Side-chain replacements in a minibinder against a Shewanella LigA domain protein

The surface covered by the binder consisted of an extended strand near the target's C-terminus, the loops at either end of it, and a neighboring, largely hydrophobic helical face. The target was an extradiol ring-cleavage dioxygenase LigAB LigA subunit domain-containing protein from Shewanella, possibly a single domain of it. All structures and outcomes here were computed predictions, not laboratory measurements.

Target sequence: MSALSDFFTQLGQDAQLMEDYKQNPEAVMRAHGLTDEEINAVMTGDMEKLKTLSGDSNYQSYLIISCGIGD

Starting binder, 92 residues: SFYDELFNEEGKVKVNIDGVIKTYEFPNRDKNGELIYTKSDIKILAHAFSKESRKKILSKVEKLDPDEKYRVLFIPKKDDPKEGTLIIIKVN

Predicted complex (target, then binder):
């Protein structure tokens, strides 16, 4: 299990952490020990890099999708 | 703000189905009152995004377990708030 997977598991379980994350996601991720590379991948939605960084099996605790609103 | 309209505390979202704007209300909350989403809810939510993004979201969520619950978060880009990152997190 990766630190990234553990972090998103916590994020899904902790309403206060989710609120803190919404306000300042980079600071929260850094405070939870995520590297700059991991943080950048989350903020840009780079799923190929996130698959490489998380690396775990067929099970998936989260999805990160780069998408647009409108039209 | 756009955040408030898309992911408001009332659990309502405007979606575009076949050119018709509809308001959908997400029915589920956890014991703390926070919104949680099913696979079916996320598939509906995809219709609040652009046509290209809708297809991407529906494709990527296809293998989600329909019996599980998820939290959903959208983080818009600072330089282009119509673009961003949708995060879907399984609730354990």
């Amino acid at each position: 299990m990766s630190a990234l997977s553990d972090f998103f598991t916590q994020l899904g379980q902790d309403a206060q952490l989710m609120e803190d994350y919404k306000q300042n996601p980079e600071a929260v991720m850094r405070a939870h020990g995520l590297t700059d590379e991991e943080i950048n991948a989350v903020m840009t939605g780079d799923m190929e890099k996130l698959k490489t960084l998380s690396g775990d099996s067929n099970y998936q605790s989260y999805l990160i999708i780069s998408c647009g609103i409108g039209d | 703000s756009f955040y408030d309209e898309l992911f408001n505390e009332e659990g309502k979202v405007k979606v575009n189905i076949d050119g018709v704007i509809k308001t959908y209300e997400f029915p589920n909350r956890d014991k703390n009152g926070e919104l949680i989403y099913t696979k079916s809810d996320i598939k509906i939510l995809a219709h609040a995004f652009s046509k290209e993004s809708r297809k991407k979201i529906l494709s990527k969520v296809e293998k989600l377990d329909p019996d599980e619950k998820y939290r959903v978060l959208f983080i818009p880009k600072k330089d282009d708030p119509k673009e961003g990152t949708l995060i879907i997190i399984k609730v354990n």

In the starting model, the binder's fourth strand paired with the target's backbone from Ser61 to Cys67, and its third helix lay along the same stretch. Side chains from its third and fourth strands covered target Phe8, Leu11, Met18 and Tyr21. Each mutant was made from, and compared with, the current lead, initially this design.

The first mutant was Ser50→Thr/Ile89→Val. Binder loop residue Ser50 had hydrogen-bonded to target Gly68, and Ile89, in the fourth strand, had rested on target Phe8 and Leu11. The pair was predicted to improve binding and became the current lead. Thr50 kept the backbone bond and added packing on Gly68, Val89 met target Phe8 and Gly12, and binder Asn92 reached target Gln13. The smaller valine may have let the strand settle closer, though neither replacement was tested alone.

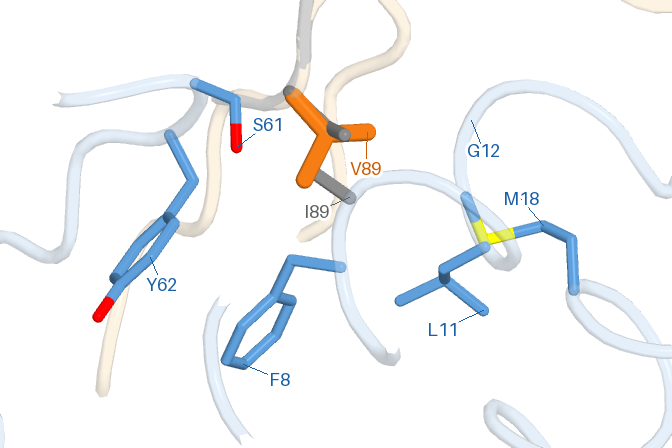
Ile89→Val near target Phe8, Leu11 and Gly12, with the old side chain gray, the new one orange and target residues blue. Here and below, any dashes link polar atoms that lie close in one sampled model; a bond that most other predictions lack is treated as absent in the text.

In Ala48→Leu/Lys82→Gln, the binder's second-helix alanine had only grazed target Ile69 and Gly70, while its loop lysine had made a backbone bond with Ile69. Predicted binding was essentially unchanged, and the lead stayed. Leu48 bonded to Gly70 and Gln82 to Ile69, both through main-chain atoms, which many side chains can accommodate.

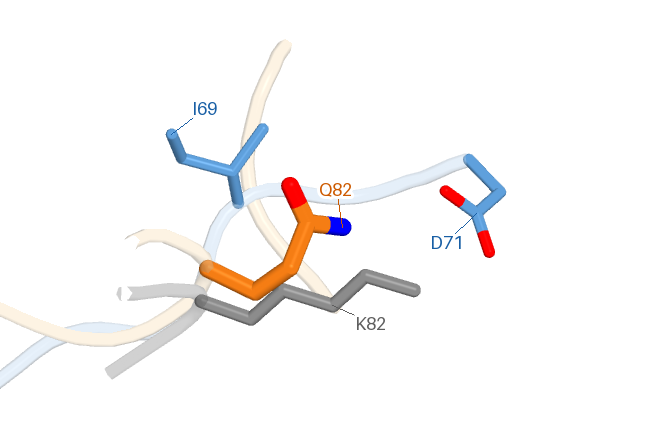
Lys82→Gln beside target Ile69 and Asp71.

Tyr3→Arg/Leu64→Asp put charges in place of a first-helix tyrosine that had brushed target Lys22 and a loop leucine that had packed on target Leu63. The modelled interface was about as good as before, and neither replacement was kept. Neither new residue held a steady contact, but binder Glu34 formed a salt bridge with target Lys22 and binder Lys60 reached Leu63, perhaps offsetting the loss.

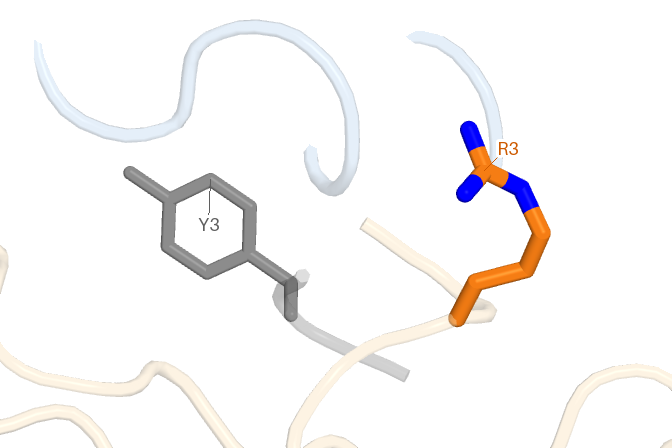
Tyr3→Arg, with no target residue close enough to be drawn.

Next came Phe2→Lys/Lys60→Glu. In the lead, binder Phe2 had no steady contact, and Lys60, in the third helix, lay on target Ile65. This was a predicted gain, and both replacements were carried forward. Lys2 packed on target Ile69 and Asp71, Glu60 stayed on Ile65, and binder Phe74 gained contact with target Cys67 as binder Leu86 lost it. A lysine near the acidic tail plausibly helped, although no salt bridge appeared.

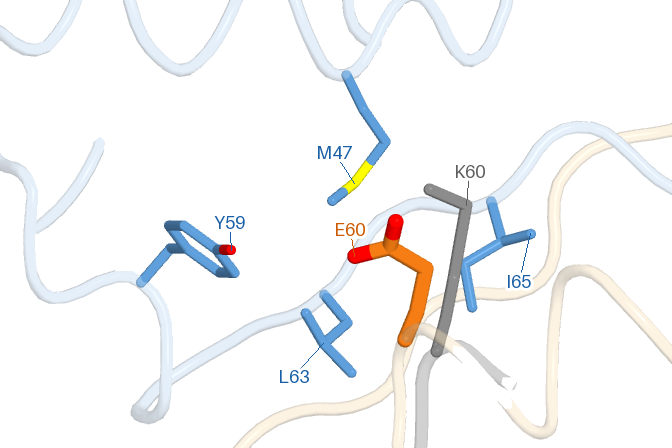
Lys60→Glu near target Leu63 and Ile65.

Leu86→Lys/Ile88→Lys altered the binder's pairing strand, where Leu86 had a backbone bond to target Ile65 and Ile88 both bonded to and packed on target Leu63. The change was computed to be strongly unfavorable and was dropped. No reliable bound arrangement emerged. Alternate strand residues point the same way, so both charges probably faced a hydrophobic environment.

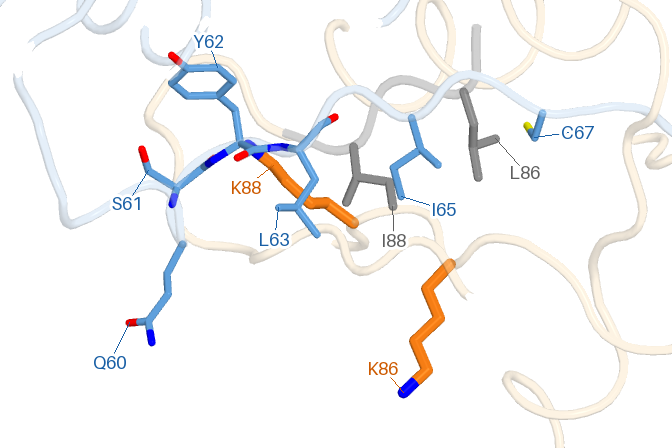
Leu86→Lys/Ile88→Lys along target Leu63, Ile65 and Cys67.

For Lys63→Arg/Lys90→Leu, the binder's third-helix lysine had just skimmed target Tyr59, and its fourth-strand lysine had a backbone bond with target Ser61. The modelled interface improved, making this the current lead. Arg63 hydrogen-bonded to the backbone of target Tyr59 and Tyr62 and packed on Tyr59 and Leu63. Leu90 kept the Ser61 bond and added packing there. Arginine's broad, donor-rich end seemed suited to exposed carbonyls, but the leucine may have contributed too.

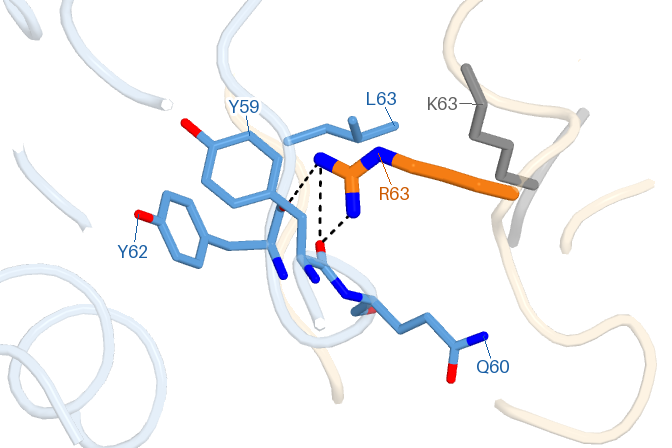
Lys63→Arg beside target Tyr59, Tyr62 and Leu63.

Tyr24→Arg/Asp80→Asn changed a second-strand residue and a loop residue of the binder, neither in steady contact with the target. By the model, the mutant was less likely to bind, and it was set aside. The new residues also lacked steady contacts, so the interface offered no explanation.

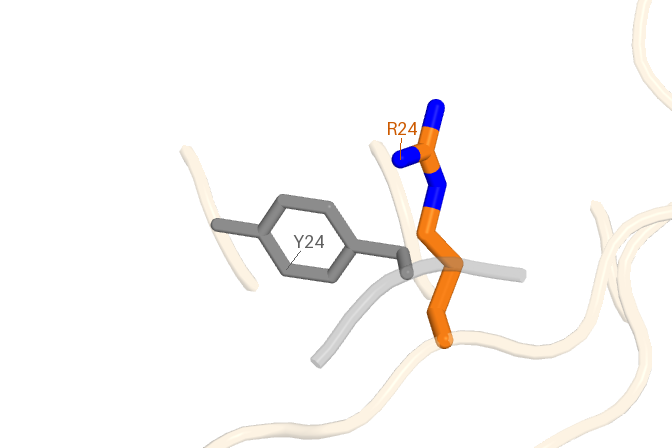
Tyr24→Arg, with no target residue within drawing range.

Thr50→Leu/Val89→Ala revisited binder Thr50, bonded to and packed on target Gly68, and Val89, by then covering target Phe8, Leu11 and Gly12. A predicted loss followed, and the lead was retained. Leu50 spread onto target Ile69 and Gly70, but Ala89 hardly reached its neighbors, and binder Arg63 and Leu64 came off target Leu63. Alanine was probably too small for a site that had accepted isoleucine and valine.

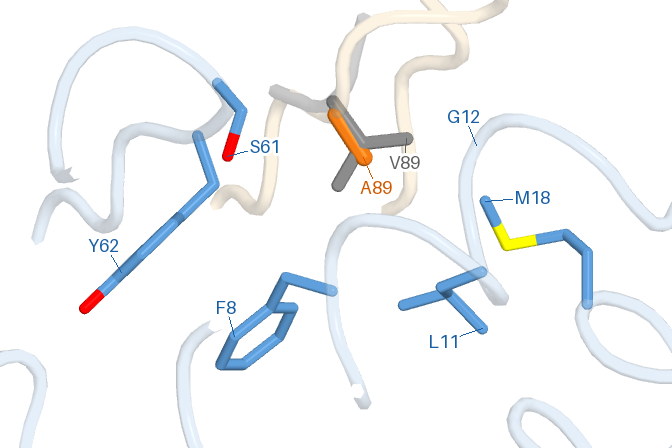
Val89→Ala near target Phe8, Leu11 and Gly12.

In Leu6→Glu/Phe49→Trp, the binder's first-helix leucine had touched target Ile69, and its loop phenylalanine had covered Cys67 and Ile69. The modelled interface deteriorated sharply, and the pair was discarded. Trp49 still lay across target Cys67 to Ile69, whereas Glu6 lost contact. A charge beside the hydrophobic isoleucine, crowding by the larger ring, or both could have been responsible.

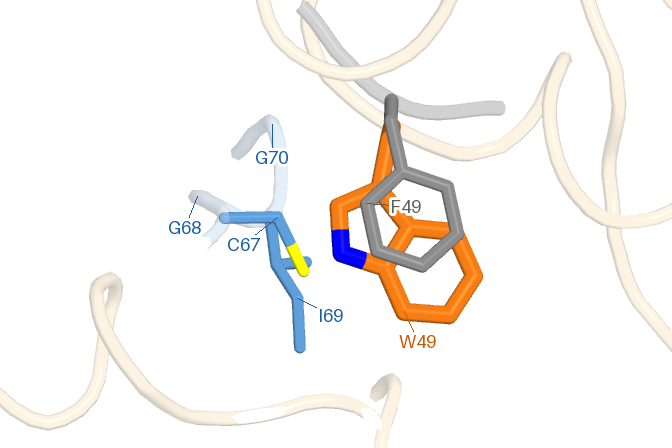
Phe49→Trp beside target Cys67, Gly68 and Ile69.

Phe49→Val/Lys56→Arg replaced the same phenylalanine along with a third-helix lysine that had packed on target Ile65 and bonded to the backbone of Ser66. It was predicted to impair binding severely and was not kept. The model could not place the binder with confidence. Valine may have left a gap over Cys67 and Ile69, though the arginine could not be excluded as a cause.

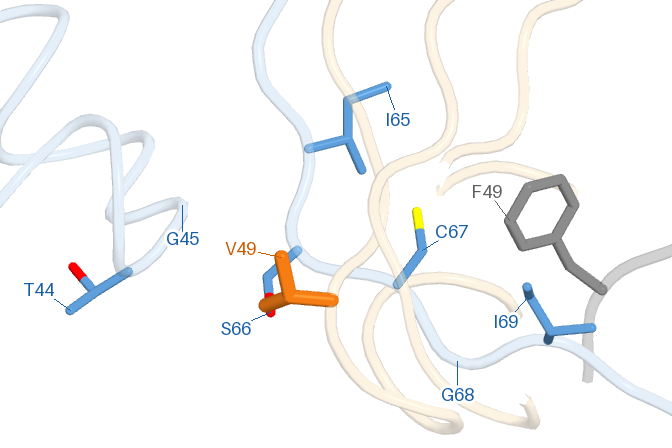
Phe49→Val near target Cys67 and Ile69.

With Glu60→Lys/Glu83→Arg, two binder acids became bases. Glu60 had lain on target Leu63 and Ile65, and fourth-strand Glu83 had lightly touched Cys67 and Gly68. The result was computed to be unfavorable, so both glutamates stayed. Lys60 kept only Ile65, Arg83 packed on Gly68, and binder Ile87 lost target Phe8. Together with the earlier opposite swap, this suggested a preference for glutamate at 60, without isolating it.

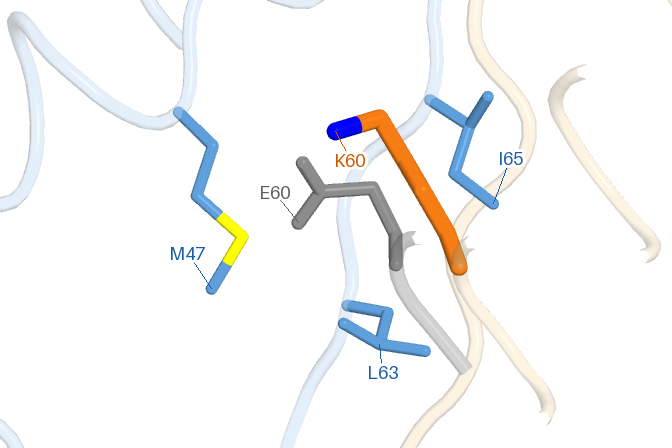
Glu60→Lys near target Met47, Leu63 and Ile65.

Lys56→Leu/Leu90→Met involved the binder lysine contacting target Ile65 and Ser66 and the leucine on target Ser61. Modelled binding held about level, and the lead was unchanged. Leu56 preserved the Ile65 packing without the Ser66 bond, and Met90 reproduced the leucine's contacts. That lysine bond therefore appeared dispensable.

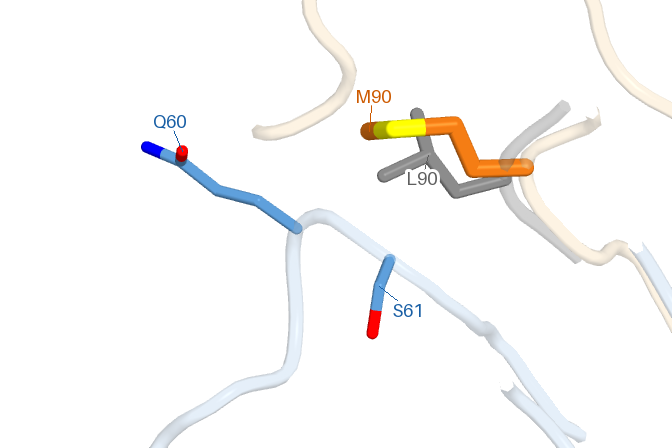
Leu90→Met beside target Gln60 and Ser61.

Arg63→Met/Ile75→Ser replaced the binder arginine bonded to target Tyr59 and Tyr62 and a third-strand isoleucine resting on target Tyr21. The prediction was for weaker binding, and the mutant was abandoned. Met63 packed on Tyr59 without hydrogen bonds, while Ser75 left Tyr21 and only grazed target Pro25 and Met43. Either the lost bonds or the lost hydrophobic cover could have accounted for it.

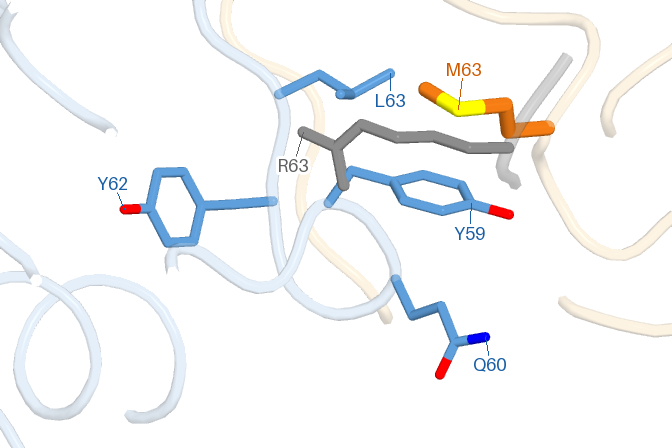
Arg63→Met near target Tyr59, Tyr62 and Leu63.

In Phe49→Tyr/Leu64→Phe, the original binder residues had packed on target Cys67 and Ile69, and on target Leu63, respectively. The predicted loss was large, and the lead stood. No dependable complex was modelled. The tyrosine hydroxyl may have fitted poorly in a nonpolar site, or the ring at 64 may have been too bulky.

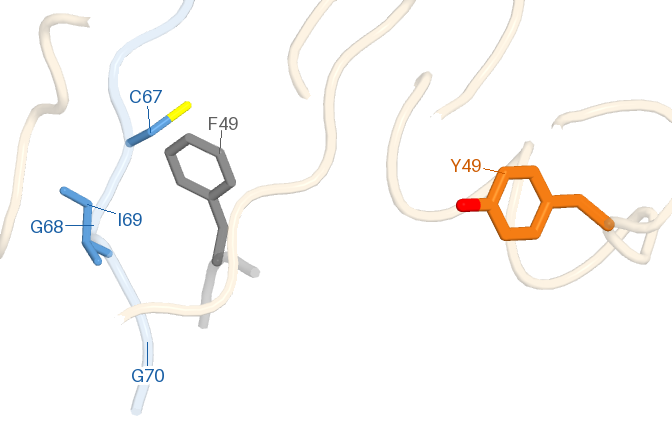
Phe49→Tyr beside target Cys67, Gly68 and Ile69.

Ala48→Glu/Leu86→Phe changed binder residues that held backbone bonds in the lead, to target Gly70 and Ile65 respectively. This mutant was much less likely to bind, by the model, and was rejected. The binder shifted, neither new residue kept a steady contact, and binder Leu6 and Phe49 lost target Ile69 and Cys67, respectively. The ring may have disturbed strand pairing, and the glutamate may have been repelled by target Asp71.

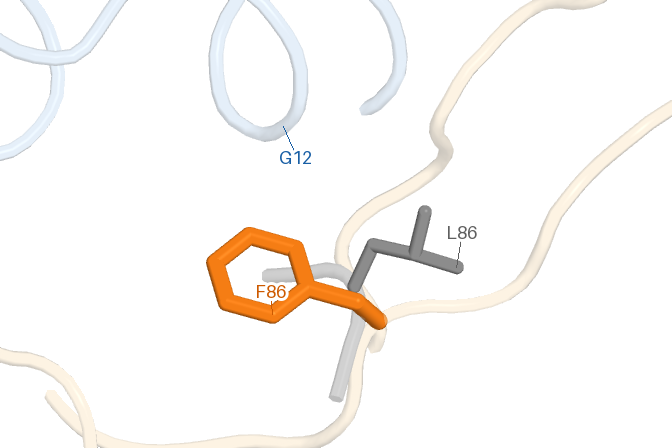
Leu86→Phe with target Gly12.

Leu64→Tyr/Asn92→Trp introduced aromatics where the binder's loop leucine had touched target Leu63 and its terminal asparagine had touched target Gln13. The pair was computed to be highly unfavorable and went no further. Its placement on the target was uncertain. Since aspartate had been tolerated at 64, bulk seemed a likelier problem than losing the leucine, although the tryptophan's share was unknown.

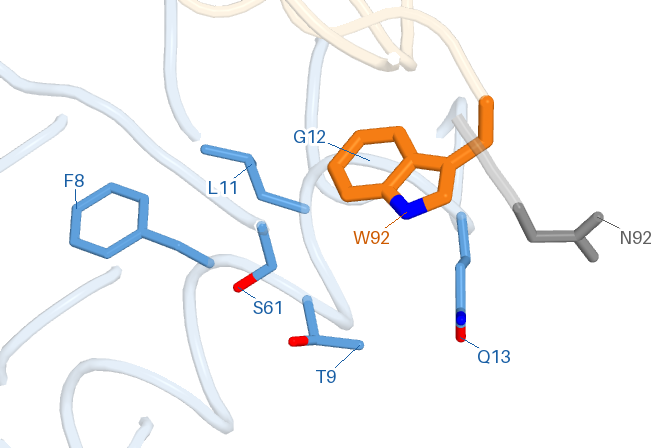
Asn92→Trp near target Gly12, Gln13 and Ser61.

Gly84→Gln/Leu86→Phe enlarged two residues of the binder's pairing strand, which had backbone bonds to target Cys67 and Ile65, respectively. Predicted binding fell steeply, and neither replacement was adopted. The model found no trustworthy docking. The added side-chain volume probably crowded the junction between the strands.

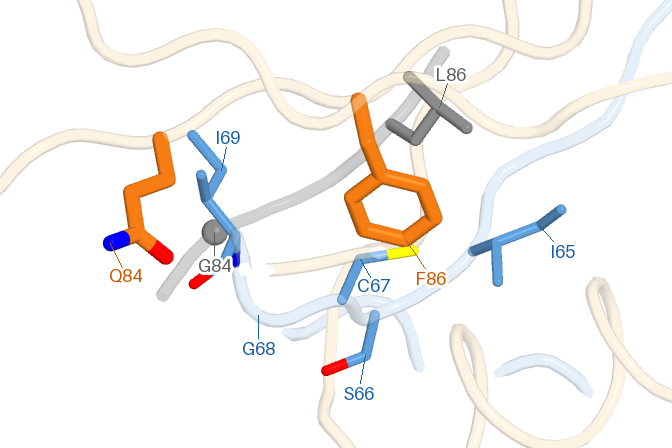
Gly84→Gln/Leu86→Phe along target Ile65, Ser66 and Cys67.

The best design was thus the lead established by Lys63→Arg/Lys90→Leu, which carried Phe2→Lys/Ser50→Thr/Lys60→Glu/Lys63→Arg/Ile89→Val/Lys90→Leu. Its modelled interface was confident and far better than the starting one.

Final binder: SKYDELFNEEGKVKVNIDGVIKTYEFPNRDKNGELIYTKSDIKILAHAFTKESRKKILSEVERLDPDEKYRVLFIPKKDDPKEGTLIIVLVN

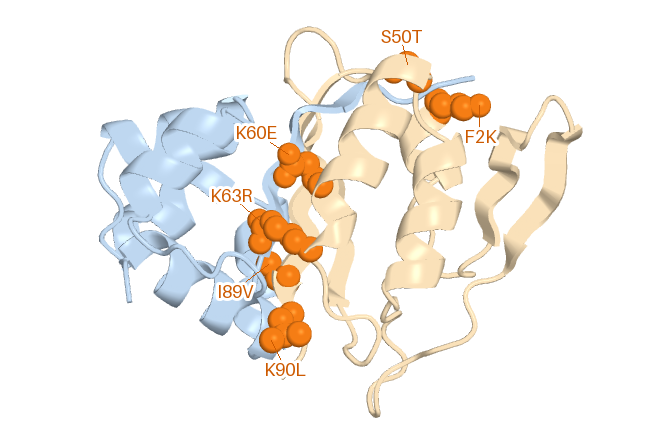
The whole final complex, with the target pale blue, the binder pale orange and side chains that differ from the start as orange spheres.

Overall, the predictions favored a binder strand paired with target Ser61 to Cys67, with binder Gly84 left small and Leu86 and Ile88 aliphatic. Over the target's helical face, the favored design placed hydrophobic Leu73, Ile75 and Ile87 and a compact Val89. At the target's tail, it used Phe49 over Cys67 and Ile69, supported by Leu6, Thr50 and Lys2. Binder Arg63 supplied hydrogen bonds to the backbone of target Tyr59 and Tyr62, and Glu60 lay along target Leu63 and Ile65. Binder position 82 tolerated glutamine, 56 leucine and 90 methionine.

The predictions disfavored charge or extra bulk at binder 84, 86 and 88, every tested substitute for Phe49, aromatics at 64, a charge at 6, and shrinking 75 or 89 to serine or alanine. Because all replacements came in pairs, these preferences remained inferences, best supported at 49 and 86, where several different mutants agreed.